Mutating a nanobody against bacterial profilin

Target, bacterial profilin: MSVATPDWVARHDAKLVASENGQSWMLFFGDELTYLISLIPSKGKHGVKIMQTINGKQLPCDKIFDTADEACLAGLDVFRAKVGW

Starting nanobody, with each chain numbered sequentially: QVQLVESGGGLVQAGGSLRLSCAASGFTFSNYRMAWYRQAPGKEREWVAAISAKDGKPKYADSVKGRFTISRDNAKNTVYLQMNSLKPEDTAVYYCYVLLDEGYWGQGTQVTVSA

Predicted complex (target, then binder):
Amino acid sequence: MSVATPDWVARHDAKLVASENGQSWMLFFGDELTYLISLIPSKGKHGVKIMQTINGKQLPCDKIFDTADEACLAGLDVFRAKVGW
Amino acid sequence: QVQLVESGGGLVQAGGSLRLSCAASGFTFSNYRMAWYRQAPGKEREWVAAISAKDGKPKYADSVKGRFTISRDNAKNTVYLQMNSLKPEDTAVYYCYVLLDEGYWGQGTQVTVSA
């Protein structure tokens, strides 16, 4: 399942490039890759991994989805909330 | 502890100028893109300008291009917004922003442009 790139991204001077399976995204400011966002297994369910590319640091994220479909549909909103957009 | 503290706002007549400053602390300032946003009453916060960490390249929203200039001083951990040719529609609270482990916002500084 894939998730369409949200329209709110450009309003923040950013670009998201989705993977072919729609379960991971690269966030760019200009030509610079700055974050990797991925849907991952977590606690027997579906979580969101957010990593800063400059240091490889995984950011804390507590949101868990019961199903893969829910995670695919809403996973980027976890990132949006985390970054305050 | 990440802190962003804006200053330089005020009341100014249309056509005037103001320079905003944002003093940053609690992170390695030179590694991160800095941005200015603004929020007018009853509206959503909107992006205004950004300056990259890597090469210092500025970017601007169309509504402010040619009138506003963003710059940074990595030695002072400070980002600036020079606002020229101000219009009443530029009236807003202006916020400094950095994206680290999460998004961090300053407290904001009020800019009021009178006709």

Every structure and outcome here is a computed prediction, and none has been measured.

Trial 1. Binder Arg33 touches target Phe29 and forms a salt bridge with target Asp13, Ala53 has no steady contact, and the binder's Leu100 backbone hydrogen-bonds to target Tyr35 and Gln52. Do Arg33Leu, Ala53Ser and Leu100Thr make a better, worse or equivalent binder?

Prediction: Better, and all three are kept. The pose shifts, with Leu33 against target Phe29, while Ser53 and Thr100 graze target Glu32 and Ile54, respectively. Binder Lys54 now pairs with target Glu32, and binder Tyr97 reaches target Phe29. These gains may outweigh the lost contacts.

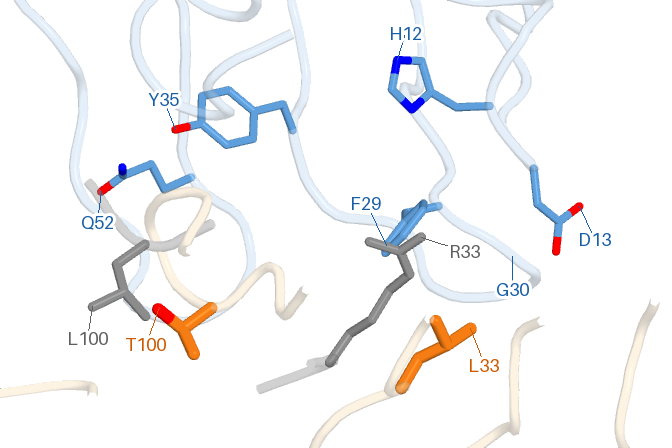
Arg33Leu and Leu100Thr near target Asp13, Phe29, Tyr35 and Gln52, with old side chains gray, new ones orange and target residues blue. Throughout, dashed lines are the polar contacts of just the one model drawn; the description keeps to bonds found in a majority of the models.

Trial 2. Binder Leu33 rests against target Phe29. Does Leu33Ala gain affinity?

Prediction: No, affinity falls sharply, and no reliable pose emerges. Alanine is probably too short to cover the aromatic ring.

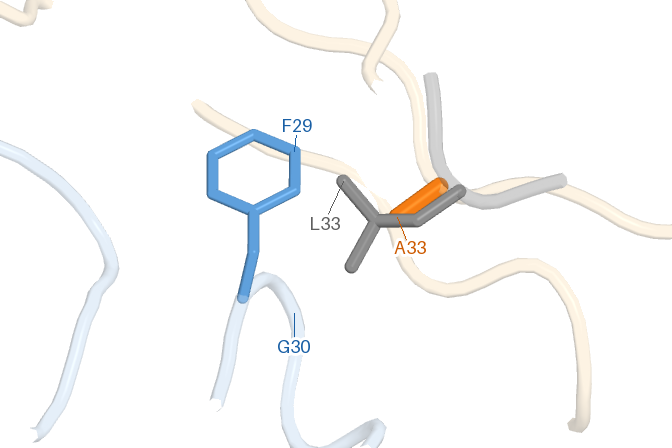
Leu33Ala beside target Phe29 and Gly30.

Trial 3. Binder Leu33 covers target Phe29, Lys59 pairs with target Asp13, and Gly103 shares a backbone hydrogen bond with target Lys82. What happens with Leu33Pro, Lys59Ile and Gly103Pro?

Prediction: Binding probably deteriorates greatly, and the pose is uncertain. Isoleucine cannot form a salt bridge, and the prolines may distort their loops.

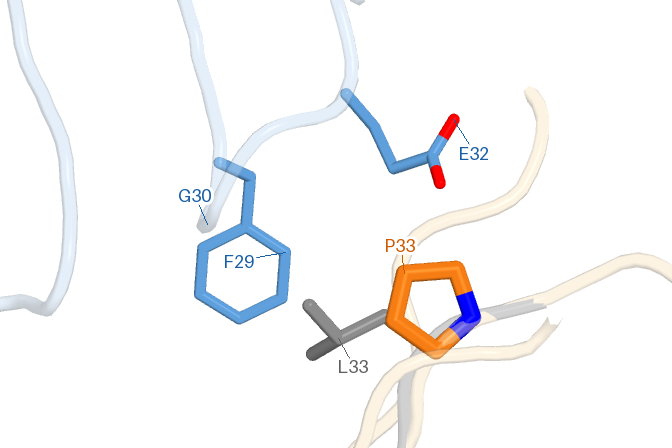
Leu33Pro, overlaid on the earlier pose, near target Phe29 and Glu32.

Trial 4. Binder Lys54 pairs with target Glu32, while backbone hydrogen bonds link Asp101 to target Tyr35 and Gln52, and Gly103 to target Lys82. Do Lys54Tyr, Asp101Trp and Gly103Phe weaken binding, as a colleague suspects, or not?

Prediction: They do, severely. No dependable pose remains, perhaps because a charge pair disappears and two bulky rings crowd the binder's CDR3 loop.

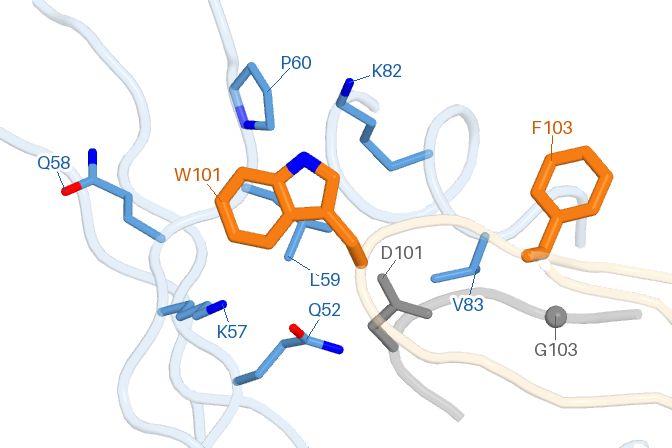
Asp101Trp and Gly103Phe near target Gln52, Lys57 and Lys82.

Trial 5. Binder Tyr97 touches target Phe29 and Trp85, hydrogen-bonding to the latter and to the target's Val83 backbone. Leu33 also meets target Phe29, and Asp101 bonds to target Tyr35 and Gln52. How do Leu33Gly, Tyr97Gln and Asp101Gly compare with the best design so far?

Prediction: Far worse, with no clear placement. The mutations likely strip away nonpolar packing and loosen two loops.

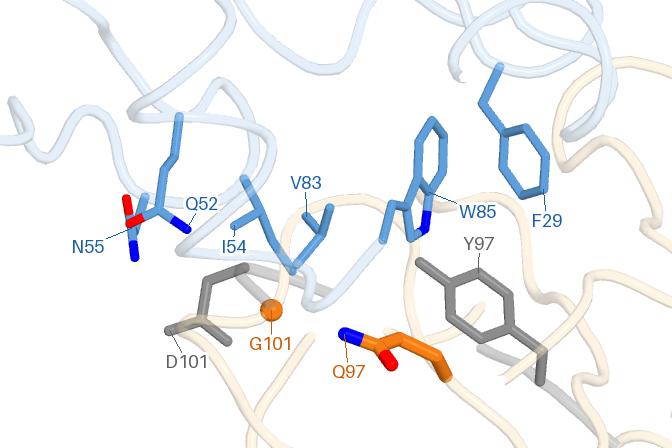
Asp101Gly and Tyr97Gln near target Phe29, Gln52 and Trp85.

Trial 6. Binder Ser53 grazes target Glu32, Pro58 has no steady partner, and Asp101 bonds to target Tyr35 and Gln52. Do Ser53Ala, Pro58Thr and Asp101Val raise affinity?

Prediction: No, it drops steeply and the pose is unresolved. Branched valine may disturb the backbone bonds, though its effect is not isolated.

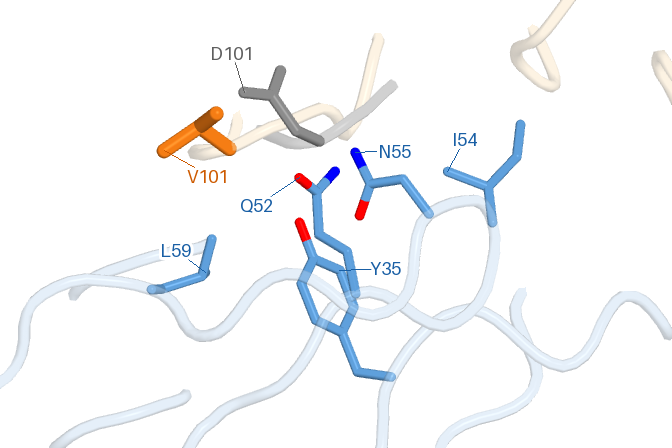
Asp101Val near target Tyr35 and Gln52.

Trial 7. Binder Tyr97 engages target Phe29, Val83 and Trp85. What does Tyr97Ile do to binding?

Prediction: Binding probably becomes much weaker, with no trustworthy pose. Isoleucine lacks both ring and hydroxyl, so hydrophobicity alone seems insufficient here.

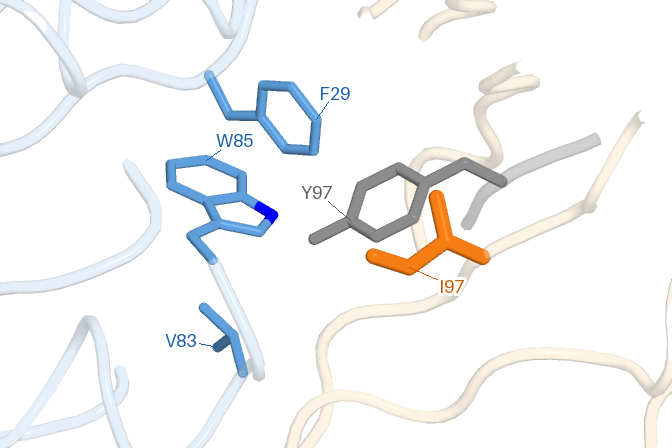
Tyr97Ile among target Phe29, Val83 and Trp85.

Trial 8. Binder Leu99 lies against target Phe29, Thr34 and Val83, Tyr97 meets target Phe29, Val83 and Trp85, and Asp101 bonds to target Tyr35 and Gln52. Is a colleague's guess that Tyr97Ser, Leu99Asp and Asp101Ser weaken binding borne out?

Prediction: Yes, by a wide margin. The binder finds no convincing position, plausibly because a ring is lost and a charge faces a nonpolar patch.

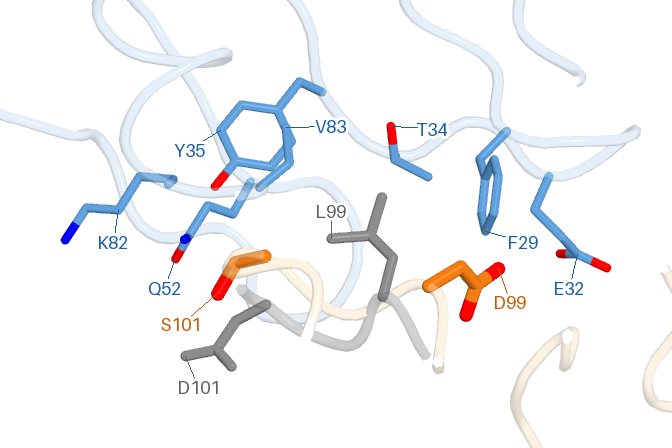
Leu99Asp and Asp101Ser, overlaid on the earlier pose, near target Phe29, Tyr35 and Val83.

Trial 9. Binder Tyr32 touches target Ile54, Leu99 sits on the target's Phe29 patch, and Gly103 bonds to target Lys82. Are Tyr32Ile, Leu99Asn and Gly103Val together better, worse or equivalent?

Prediction: Much worse, without a settled pose. Polar asparagine probably suits the patch poorly, and valine may restrict a backbone that glycine leaves flexible.

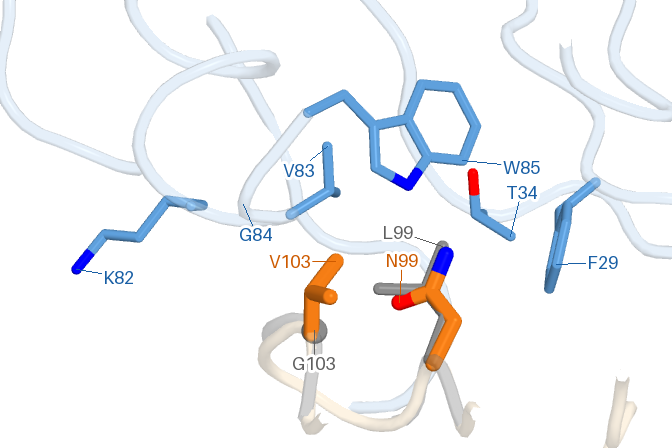
Leu99Asn and Gly103Val, overlaid on the earlier pose, near target Phe29 and Lys82.

Trial 10. Binder Asp101 bonds to target Tyr35 and Gln52, while Glu102 and Gly103 hold target Lys82 by a salt bridge and a backbone bond. Do Asp101Asn, Glu102Arg and Gly103Ile gain affinity?

Prediction: No, they lose a great deal, leaving the pose in doubt. Arginine may repel the lysine that glutamate attracts.

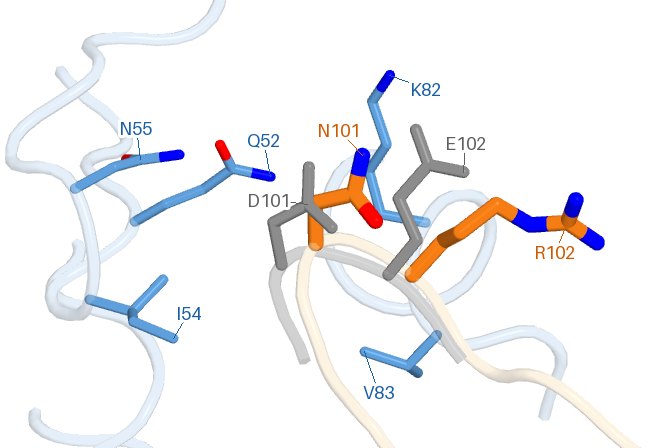
Asp101Asn and Glu102Arg, overlaid on the earlier pose, near target Gln52 and Lys82.

Trial 11. Binder Lys59 pairs with target Asp13, Leu99 covers target Phe29, and Gly103 bonds to target Lys82. What follows from Lys59Tyr, Leu99Pro and Gly103Asn?

Prediction: Binding probably suffers badly, and no reliable arrangement appears. The salt bridge is forfeited, and proline may bend CDR3 out of shape.

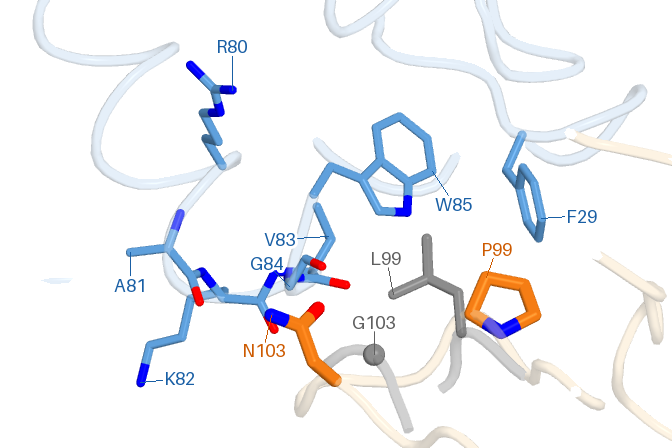
Leu99Pro and Gly103Asn, overlaid on the earlier pose, near target Phe29, Lys82 and Val83.

Trial 12. Binder Ser52 brushes target Glu32, Leu99 covers target Phe29, and Asp101 bonds to target Tyr35 and Gln52. A colleague expects poorer binding from Ser52Tyr, Leu99Val and Asp101Ser. Would you agree?

Prediction: Binding is far poorer and the placement unclear. Tyrosine may be too large for its site, while valine has less reach than leucine.

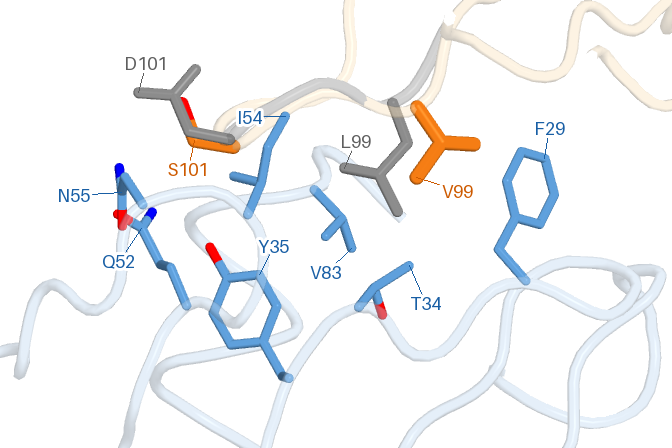
Asp101Ser and Leu99Val, overlaid on the earlier pose, near target Phe29, Tyr35 and Gln52.

Trial 13. Binder Leu33 and Leu99 share target Phe29, and Asp101 bonds to target Tyr35 and Gln52. Do Leu33Tyr, Leu99Val and Asp101Glu give a better, worse or equivalent binder?

Prediction: Far worse. Tyr33 and Val99 still meet target Phe29, Tyr33 hydrogen-bonds to target Asp13, and Glu101 trades its backbone bonds for a salt bridge with target Lys57. However, binder Tyr97 leaves target Phe29 and Lys54 loses target Glu32, which may cost more than the additions repay.

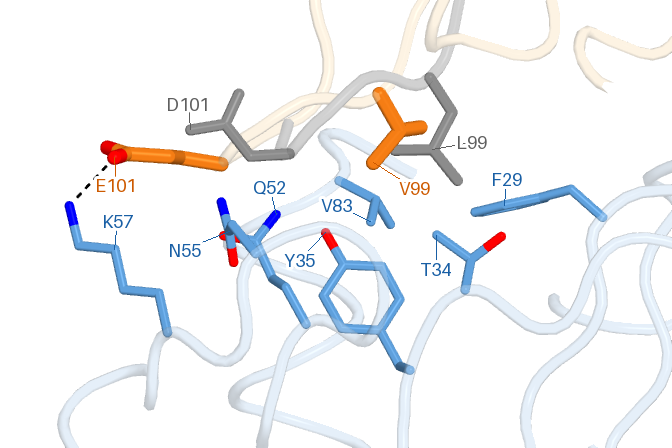
Asp101Glu and Leu99Val near target Phe29, Tyr35 and Lys57.

Trial 14. Binder Tyr32 touches target Ile54, while binder Asn31 and Pro58 lack steady contacts. Do Asn31Leu, Tyr32Arg and Pro58Thr raise affinity?

Prediction: Yes, greatly, and all three carry forward. Arg32 replaces binder Lys54 as the salt-bridge partner of target Glu32, which Leu31 grazes and binder Leu33 now holds through packing and a backbone bond. Lys54 bonds to the target's Asp31 backbone instead, and Thr58 has no steady contact. This richer network around an acidic patch likely explains the gain.

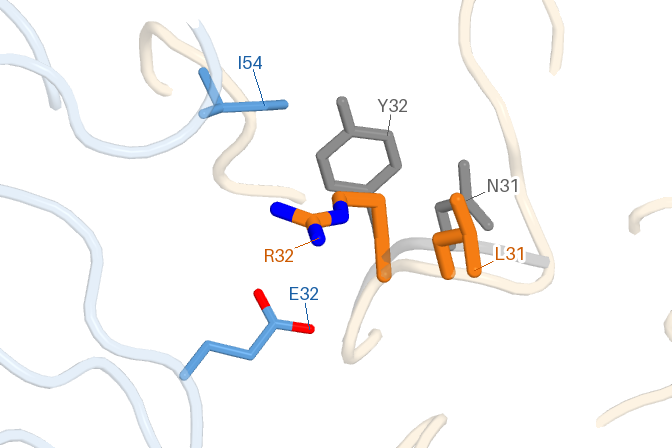
Tyr32Arg and Asn31Leu near target Glu32 and Ile54.

Trial 15. Binder Leu33 contacts target Phe29 and Glu32, Ser52 now hydrogen-bonds to target Asp31, and Ser53 brushes target Glu32. What happens with Leu33His, Ser52Lys and Ser53Arg?

Prediction: Binding probably deteriorates sharply. His33 keeps both partners, Lys52 pairs with target Asp31 and Arg53 with target Glu32, but binder Arg32 and Lys54 lose their bonds to those acids. The added charges seem to compete with existing ones.

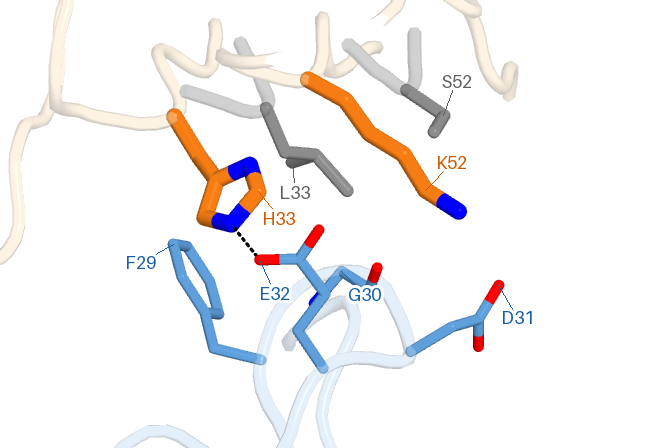
Leu33His and Ser52Lys near target Phe29, Asp31 and Glu32.

Trial 16. Binder Thr100 grazes target Ile54. A colleague thinks Thr100Leu binds more poorly than the best design so far. Would you agree?

Prediction: It binds more strongly, and the restored leucine is kept. Leu100 and binder Arg32 settle against target Ile54, and binder Leu99 reaches target Phe79. A longer, nonpolar side chain probably matches isoleucine better than threonine does.

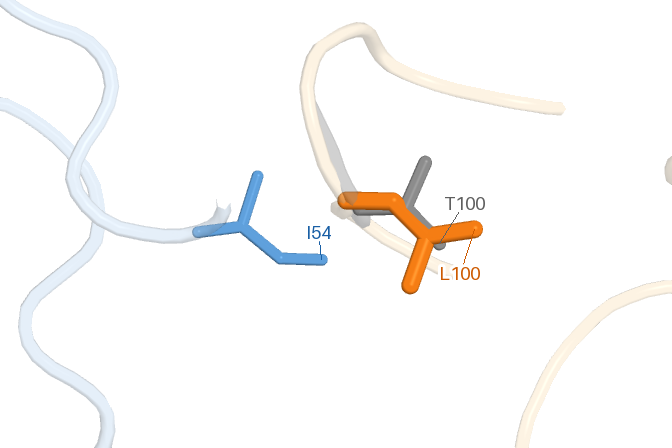
Thr100Leu beside target Ile54.

Trial 17. Binder Ser52 hydrogen-bonds to target Asp31. Is Ser52Asn better, worse or equivalent?

Prediction: Worse. Asn52 only skims that aspartate, binder Lys54 loses its bond there too, and Leu99 parts from target Phe79. Binder Asp55 escapes the like charge of target Asp31, but serine's close fit apparently matters more.

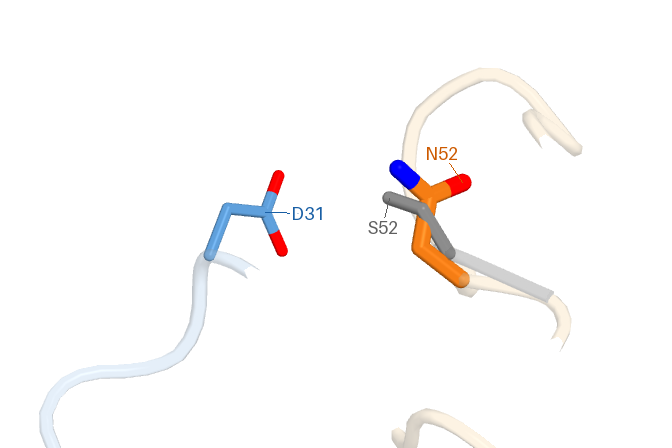
Ser52Asn beside target Asp31.

Trial 18. Binder Ser52 bonds to target Asp31, Asp55 sits near that same acid, and Tyr97 engages target Phe29, Val83 and Trp85. Do Ser52Lys, Asp55Leu and Tyr97Trp gain affinity?

Prediction: No, it falls heavily, with no credible pose. Any relief of repulsion is probably outweighed by added bulk and two lost hydroxyls.

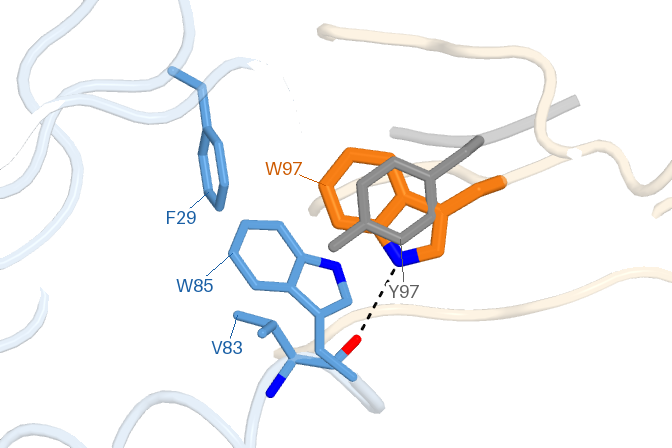
Tyr97Trp, overlaid on the earlier pose, among target Phe29, Val83 and Trp85.

The best design overall comes from trial 16 and is predicted to bind far better than the start. It carries Asn31Leu, Tyr32Arg, Arg33Leu, Ala53Ser and Pro58Thr.

Final nanobody: QVQLVESGGGLVQAGGSLRLSCAASGFTFSLRLMAWYRQAPGKEREWVAAISSKDGKTKYADSVKGRFTISRDNAKNTVYLQMNSLKPEDTAVYYCYVLLDEGYWGQGTQVTVSA

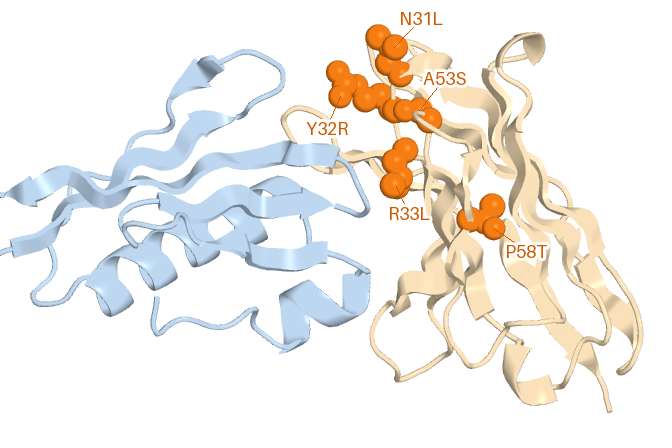
The final complex, with the target pale blue, the binder pale orange and side chains that differ from the start as orange spheres.

The predictions favor a nonpolar core around target Phe29, built from binder Leu33, Leu99 and Tyr97, the last also hydrogen-bonding to target Val83 and Trp85. Beside it, they favor Leu100 against target Ile54, and positive Arg32 and Lys54 with a small Ser52 facing target Asp31 and Glu32. Binder Tyr37, Trp47 and Lys59 cover target His12 and Asp13, acidic Glu102 pairs with target Lys82, and binder Asp101 and Gly103 supply backbone bonds.

Single mutations argue against alanine at binder position 33, asparagine at 52, isoleucine at 97 and threonine at 100. Less directly, combined mutations argue against replacing Leu99, Asp101 or Gly103, reversing the charge of Glu102, or crowding the target's acidic patch with more long, positive side chains.